Side-chain changes in a nanobody designed against catechol 2,3-dioxygenase

The target was catechol 2,3-dioxygenase from Gammaproteobacteria: MNSNQMVQAVDHIGFAVSSLEEAIRFWTIGLGFTLERQSEMGGAFIFEVTGTADPKVRTAIVKGPDGSRVELLEYSQGDRHGVTPPTASAIGSAHLALRVQDMHAVLGRIEQAGWKARGTPQPIPAGPRKGTLVVYVTGPDNITLELMQANE

The starting nanobody, numbered sequentially rather than by an antibody scheme, was: EVQLVESGGGVVQPGGSLRLSCAASGFTISTYVLYWYRQAAGIERELIASIWPTGDIVYVDSVKGRFTISRDNSENTMYLQMNSLRAEDTGLYYCAARLLRRGERPGPIYWGQGTLVTVSS

Predicted complex (target, then binder):
Amino acid sequence: MNSNQMVQAVDHIGFAVSSLEEAIRFWTIGLGFTLERQSEMGGAFIFEVTGTADPKVRTAIVKGPDGSRVELLEYSQGDRHGVTPPTASAIGSAHLALRVQDMHAVLGRIEQAGWKARGTPQPIPAGPRKGTLVVYVTGPDNITLELMQANE
Amino acid sequence: EVQLVESGGGVVQPGGSLRLSCAASGFTISTYVLYWYRQAAGIERELIASIWPTGDIVYVDSVKGRFTISRDNSENTMYLQMNSLRAEDTGLYYCAARLLRRGERPGPIYWGQGTLVTVSS
């Protein structure tokens, strides 16, 4: 049997982070994901795969309640900084959307970890998700998440 | 001088238990994030548990429910209680410590020299 699809599945989304331990704590204690595994790579393998010269990259997989995976990567060159935090309209910017049960509680919890709302929660005004509250939040490593709370 | 010294490793049967200790000197553990890592032959060192100054504890899924990390600030010592041991738990167990302050660069990771745990029949 052969599929007409070149892509079989979305396997994960990856984020480069400044501290693997802080990121693991945020995603597990803060957001309720579980720590599935971690590993370490570097040298020629990392360069051949990413084009980035880094001798050691520490990684972890955290897994959400639906089985979705987030990869967290700490590159050993700790002074490697990204560009200015992208605005939502910046070409090439990305965000991960998470469905939450209680927007207010989640916002309060992640604020203690340095995550800030970019605006205020607003209901989607039309379409199949009308009434769903949404807001973007940005973390200390300039990662953008979207929080979504269903109208129910 | 900062030192971490692990003890309590040994040979144990599958299903058995061991308690590892990590004695710290040269710093006070109460403000540090403390970790247990393990390294099996031919595999990279992996984080298996951490305990934070806030009391937060993280375990990797493969040890959750079987291992318990704890600390005694008055003795400047961290522990790992390992129950229901399996052959795949065999490896060199390291304690580690790192100072992580909000808004600051992460501090260096201090490592112990490791203690060997062998689970075999």

Every structure and effect described here was predicted, and none rests on a binding measurement.

The first mutant carried Val58Ile in the binder's CDR2, a change predicted to be beneficial relative to the starting design. Valine had rested against target Ile29 alone, whereas isoleucine also reached target Ile24, Arg25 and Leu35. Its extra carbon probably filled this largely hydrophobic patch more completely. The mutant became the reference, meaning the best design so far, on which each new mutant was built and against which it was judged.

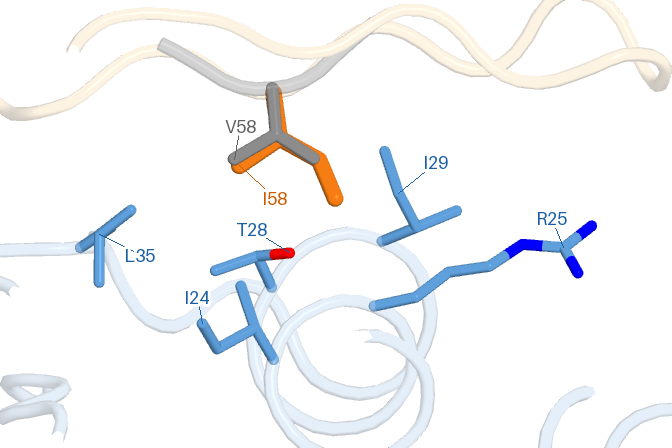
Val58Ile beside target Ile24, Arg25, Thr28, Ile29 and Leu35, with the old side chain in gray, the new one in orange and target residues in blue. Each close-up shows one of several predicted models, with close polar atoms joined by dashes; the text goes by what most predictions agree on, which may be fewer bonds.

Next door in CDR2, Tyr59Trp was predicted to be deleterious. Both tyrosine and tryptophan only grazed target Leu35, so the larger ring added nothing at the interface. The contacts did not explain the decline, and Tyr59 was retained.

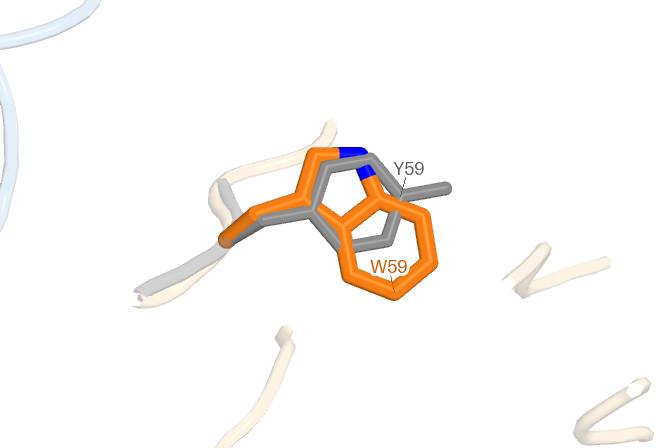
Tyr59Trp, with no target residue near enough to be drawn.

Ile58Val was then combined with Arg105Pro in CDR3, and the predicted effect was deleterious. Valine held on to target Ile29 and Leu35 but lost Ile24 and Arg25, while neither residue at binder position 105 engaged the target consistently. The poorer packing agreed with the first comparison of valine and isoleucine, although proline could also have constrained the CDR3 backbone. Neither change was kept.

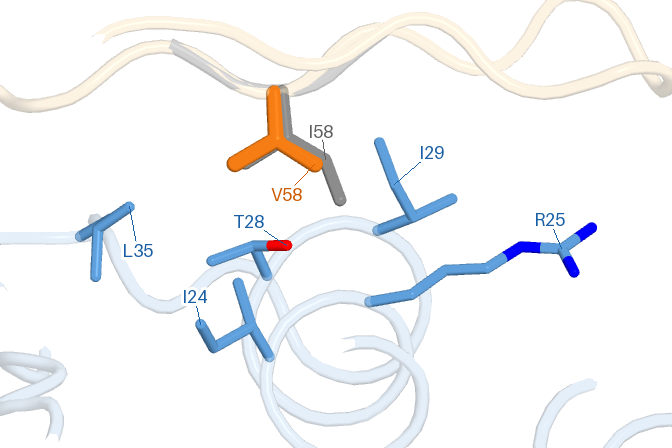
Ile58Val beside target Ile24, Arg25, Thr28, Ile29 and Leu35.

The CDR2 change Asp56Gly was predicted to be strongly deleterious. In the reference, the aspartate formed a salt bridge with target Arg25 and lay against target Ile29. The mutant could not be placed on the target with confidence, so its contacts were unknown. Glycine removes the side chain and loosens the backbone, and either effect might have contributed.

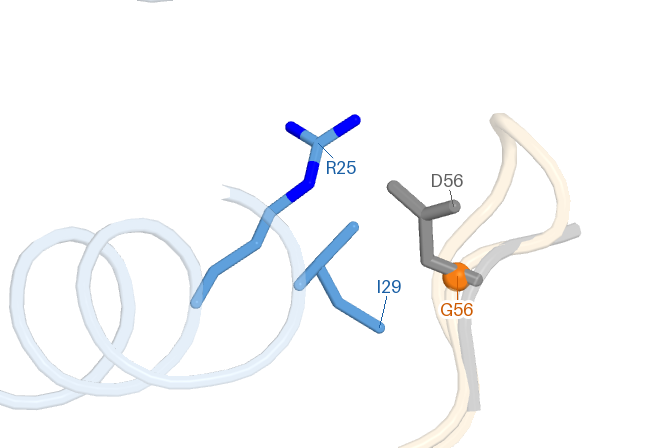
Asp56Gly laid onto the reference pose, near target Arg25 and Ile29.

For Asp56Val, at the same position, the prediction was also strongly deleterious, and no reliable binding geometry emerged. Valine is close to aspartate in size and could in principle have met target Ile29, but it has no charge to offer target Arg25. Simply having a side chain here seemed insufficient, and the aspartate stayed.

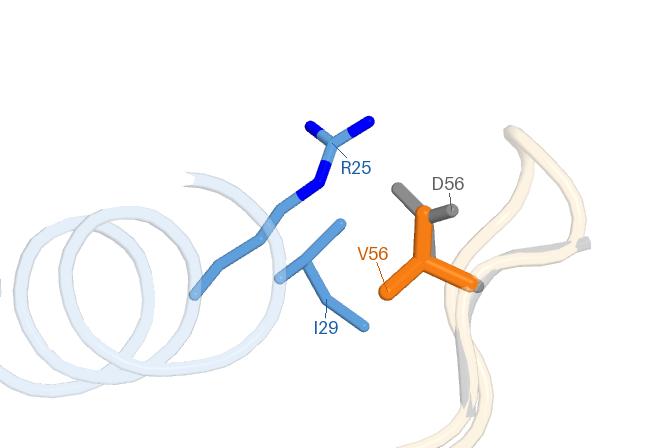
Asp56Val superimposed on the reference pose, with target Arg25 and Ile29.

In CDR3, Arg98Tyr was predicted to be strongly deleterious. The binder's arginine had formed a salt bridge with target Glu21, while also lying near the like charge of target Arg58. A neutral tyrosine would remove both the attraction and the possible repulsion. The mutant's placement was too uncertain to interpret, but the outcome suggested that the salt bridge was worth more than any relief from repulsion. Arg98 was kept.

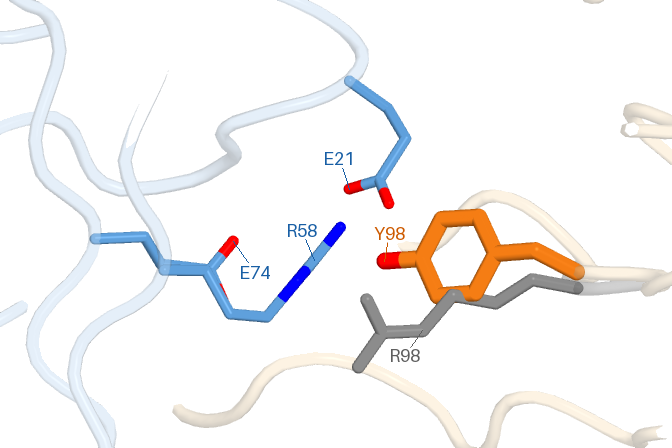
Arg98Tyr with target Glu21, Arg58 and Glu74.

Another CDR2 mutant, Asp56Pro, had a strongly deleterious predicted effect and was discarded. It too lacked a trustworthy model of the complex. Glycine, valine and proline have very different backbone preferences, yet none can replace the salt bridge to target Arg25. The missing carboxylate was therefore the simplest shared explanation, though aspartate may also have helped shape the loop.

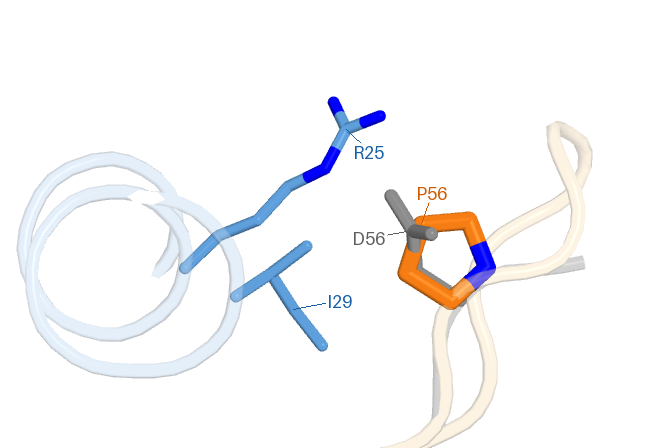
Asp56Pro laid onto the reference pose, beside target Arg25 and Ile29.

Two CDR3 changes, Leu100His and Arg102Ile, were together predicted to be neutral. Leucine had leaned on target Glu21, whereas histidine only brushed target Glu22 and Arg25. The arginine's faint contacts with target Glu22, Ala113 and Pro140 disappeared with isoleucine. Elsewhere, binder Tyr37 gained a hydrogen bond to target Glu21, and other framework contacts came and went. Gains and losses may have balanced, and the reference stood.

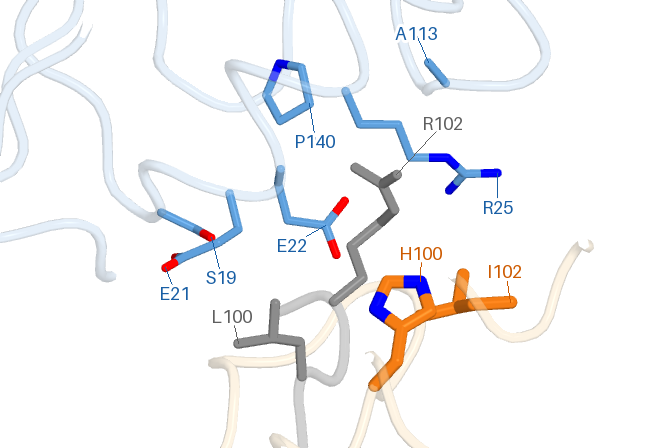
Leu100His and Arg102Ile among target Ser19, Glu21, Glu22, Arg25, Ala113 and Pro140.

Arg98Trp, also in CDR3, was predicted to be deleterious. No dependable pose was found, so the tryptophan's contacts could not be read. Like tyrosine, it put a neutral ring where a flexible cation had paired with target Glu21. Lost charge or awkward bulk could account for both aromatic mutants, and arginine remained in place.

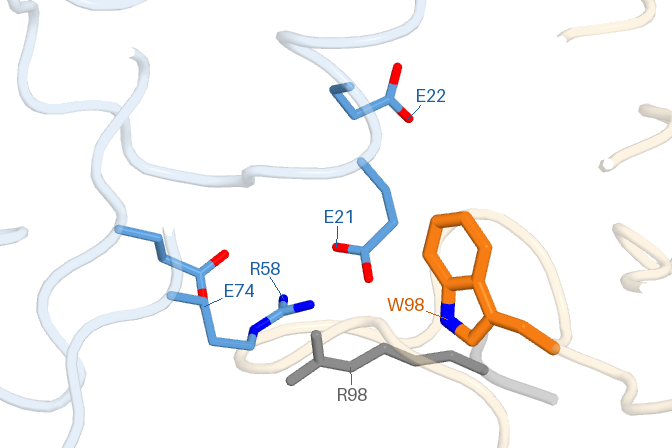
Arg98Trp with target Glu21, Glu22, Arg58 and Glu74.

On its own, the CDR3 change Arg102Thr was predicted to be neutral. Threonine gave up the arginine's glancing contacts with target Glu22, Ala113 and Pro140 and made no lasting ones of its own. Unlike binder Arg98, this arginine had no salt bridge to lose, which probably explained its tolerance. The change was not adopted.

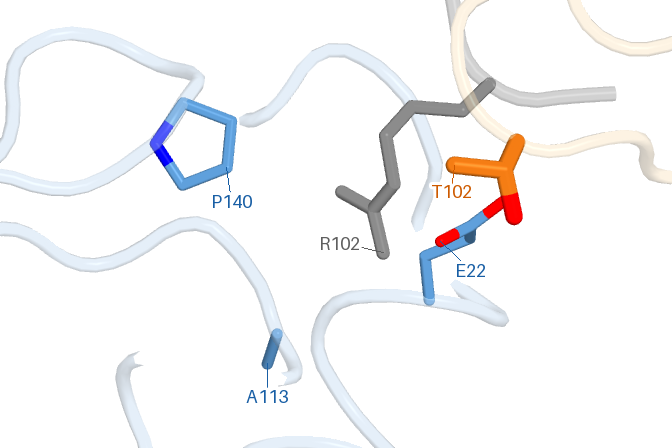
Arg102Thr near target Glu22, Ala113 and Pro140.

Further along CDR3, Arg105Lys likewise gave a neutral prediction. The positive charge was preserved, and neither side chain was in regular contact with the target. Binder Arg102 settled more closely against target Ala113 without evident benefit, so the reference was unchanged.

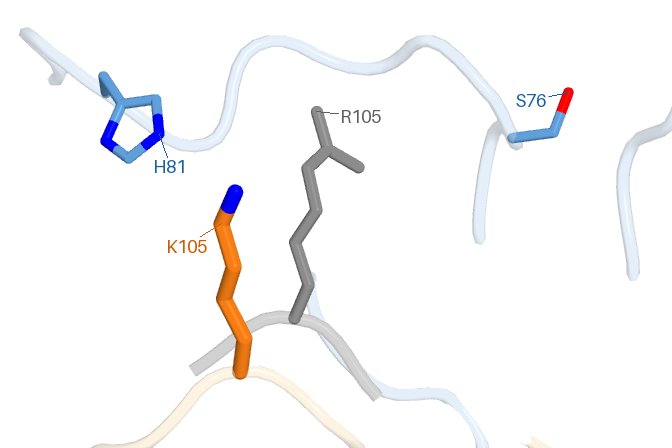
Arg105Lys with target Ser76 and His81.

Back in CDR2, Trp52Tyr was predicted to be beneficial. Tryptophan had covered target Glu21, Glu22 and Arg25. Tyrosine kept the packing with Glu21 and Arg25 and added a hydrogen bond to the backbone of Glu21, so a smaller ring with a hydroxyl appeared to suit this polar stretch of helix.

Contacts also moved elsewhere. Binder Arg98 gained a salt bridge to target Glu74, binder Leu100 met target Glu22, and binder Arg105 hydrogen-bonded to the backbone of target Ser76. Meanwhile, binder Asp61 lost its hydrogen bonds to target Thr34 and Leu35, and binder Val60 left target Glu36. The benefit may thus have come partly from closer engagement of CDR3. Tyr52 joined Ile58 in the new reference.

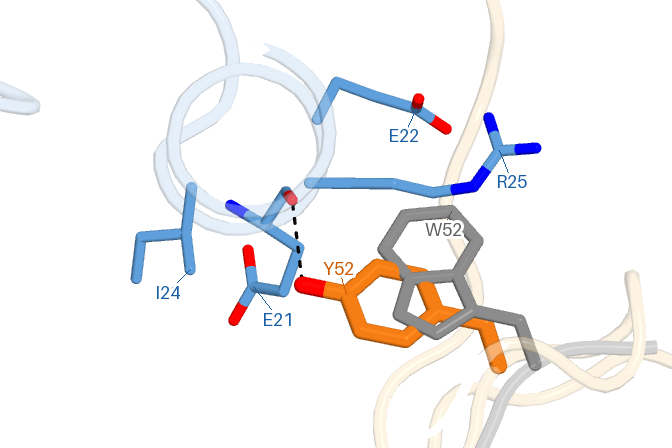
Trp52Tyr against target Glu21, Glu22, Ile24 and Arg25.

A charge reversal in CDR3, Glu104Arg, was predicted to be neutral. The glutamate had no persistent partner, and the arginine only skimmed target Arg80. Charge seemed to matter little at this edge of the interface, and the change was not carried forward.

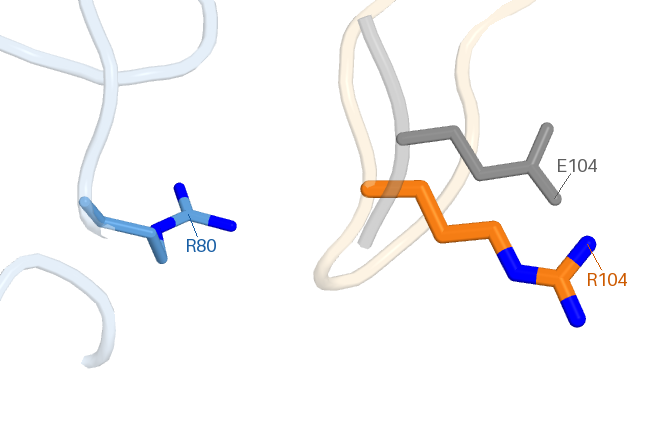
Glu104Arg near target Arg80.

With Thr54Ser in CDR2, the predicted effect was again neutral. Threonine had rested against target Arg25, and serine formed a hydrogen bond to it instead. One modest interaction apparently replaced another of similar worth, leaving the reference as it was.

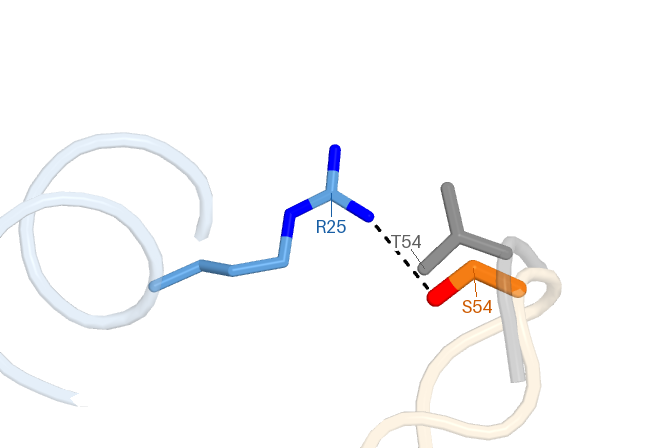
Thr54Ser beside target Arg25.

The next mutant paired Ile29Val in the binder's CDR1 with Thr54Asp in CDR2, and was predicted to be beneficial. Binder position 29 had no sustained contact with the target before or after. At position 54, simple packing against target Arg25 gave way to a salt bridge, giving that arginine an acidic partner in addition to binder Asp56. This was a plausible source of the gain, but the changes were not tested separately, and an indirect effect of Val29 could not be excluded. Both entered the reference.

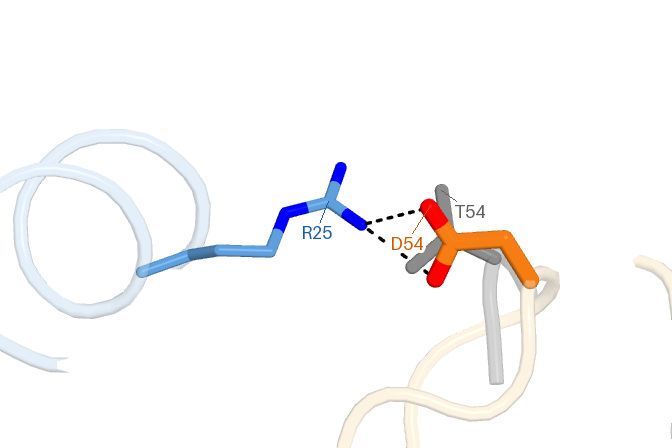
Thr54Asp beside target Arg25.

The reversion Tyr52Trp was predicted to be deleterious. Tryptophan regained target Glu22 but lost the hydrogen bond to the backbone of target Glu21. Binder Asp61 recovered its hydrogen bonds to target Thr34 and Leu35, while binder Arg105 let go of target Ser76 and Gln77, and binder Ile109 left target Arg58. This largely mirrored the earlier exchange between framework and CDR3 contacts, and supported keeping tyrosine in a second sequence background.

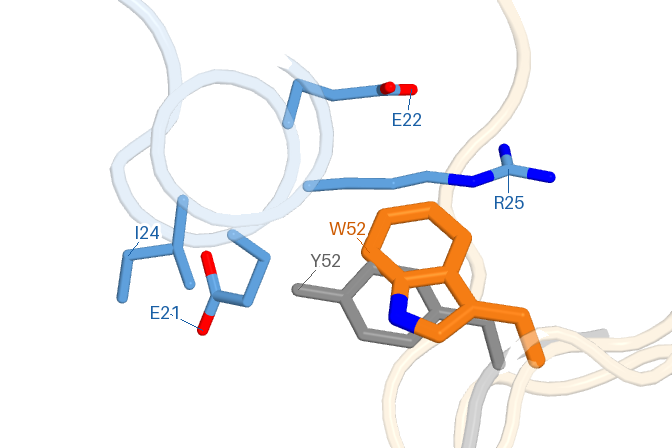
Tyr52Trp against target Glu21, Glu22, Ile24 and Arg25.

For Asp54Tyr in CDR2, the prediction was deleterious. The salt bridge to target Arg25 vanished, and the tyrosine found no stable contact in its place. Since binder Val29 was present on both sides of this comparison, the result supported a role for the aspartate itself, although tyrosine's bulk may have carried its own cost. Asp54 was retained.

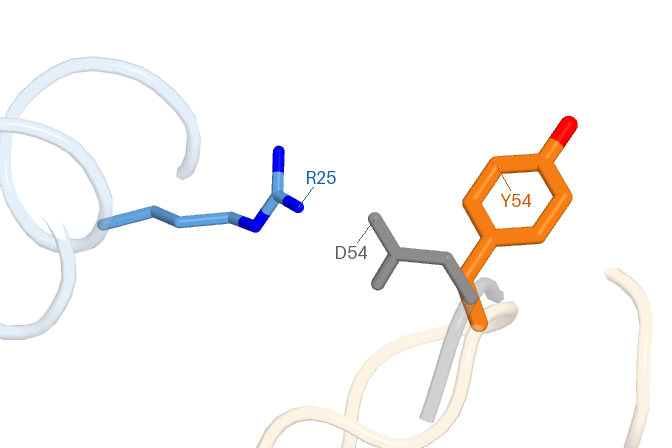
Asp54Tyr with target Arg25.

Also in CDR2, Ile58Pro was predicted to be strongly deleterious. Of target Ile24, Arg25, Ile29 and Leu35, proline reached only Ile29, and the whole binder shifted. Binder Tyr35 lost its hydrogen bond to target Glu21, while binder Tyr37 and Leu47 moved from target Gln38 to Glu21. Proline is short and lacks a backbone NH, so it probably underfilled the hydrophobic patch and may have distorted the local backbone too. Isoleucine stayed.

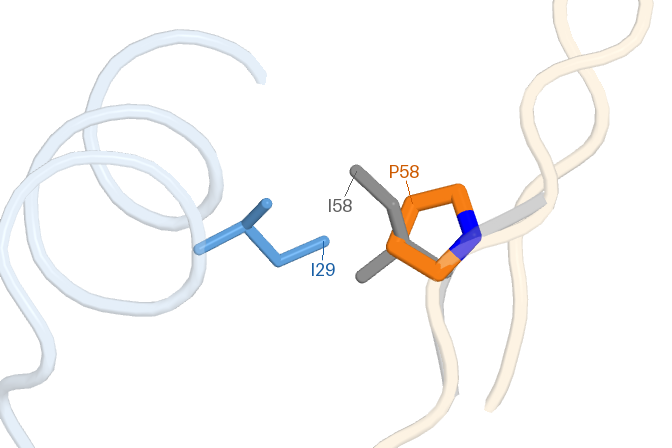
Ile58Pro near target Ile29, with the reference binder laid onto the mutant's pose.

The best design overall carried Ile29Val, Trp52Tyr, Thr54Asp and Val58Ile. It was predicted to be far better than the starting nanobody, although confidence in its modelled interface was only moderate.

Its sequence was: EVQLVESGGGVVQPGGSLRLSCAASGFTVSTYVLYWYRQAAGIERELIASIYPDGDIIYVDSVKGRFTISRDNSENTMYLQMNSLRAEDTGLYYCAARLLRRGERPGPIYWGQGTLVTVSS

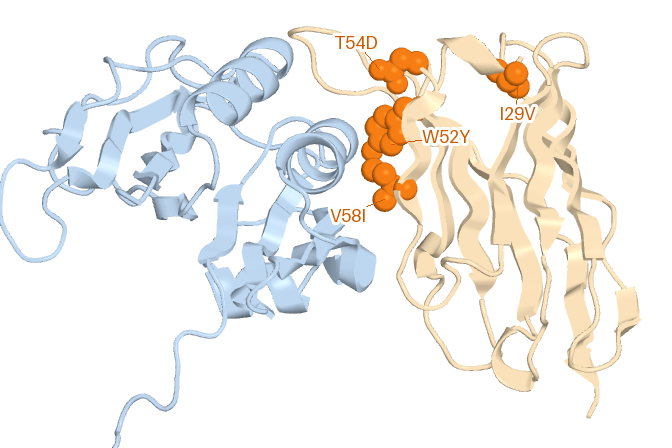
The whole final complex, with the target in pale blue, the binder in pale orange and side chains that differ from the start as orange spheres.

Taken together, the predictions favored a binder that matched the charges on the target helix bearing Glu21 and Arg25. Around target Arg25, they favored short acidic side chains at binder positions 54 and 56, with the firmest evidence for Asp56. Opposite target Glu21 and Glu74, they favored arginine at binder position 98. Tyrosine was preferred at position 52, where it combined ring packing with a hydrogen bond to the target backbone, and isoleucine at position 58, where it spanned target Ile24, Ile29 and Leu35. Binder Tyr35 on target Glu21, and binder Tyr37 and Leu47 on target Gln38, supported the modelled interface but were never varied.

The predictions argued against removing the charge at binder position 56, placing aromatic residues at 54 or 98, using tryptophan at 52 or 59, and shortening Ile58 to valine or proline. The changes tried at CDR3 positions 100, 102 and 104 made little difference, as did lysine at 105, though that was tested before Arg105 engaged the target. The favored pattern was complementary charge next to well-fitted hydrophobic packing, with no reward for bulk alone.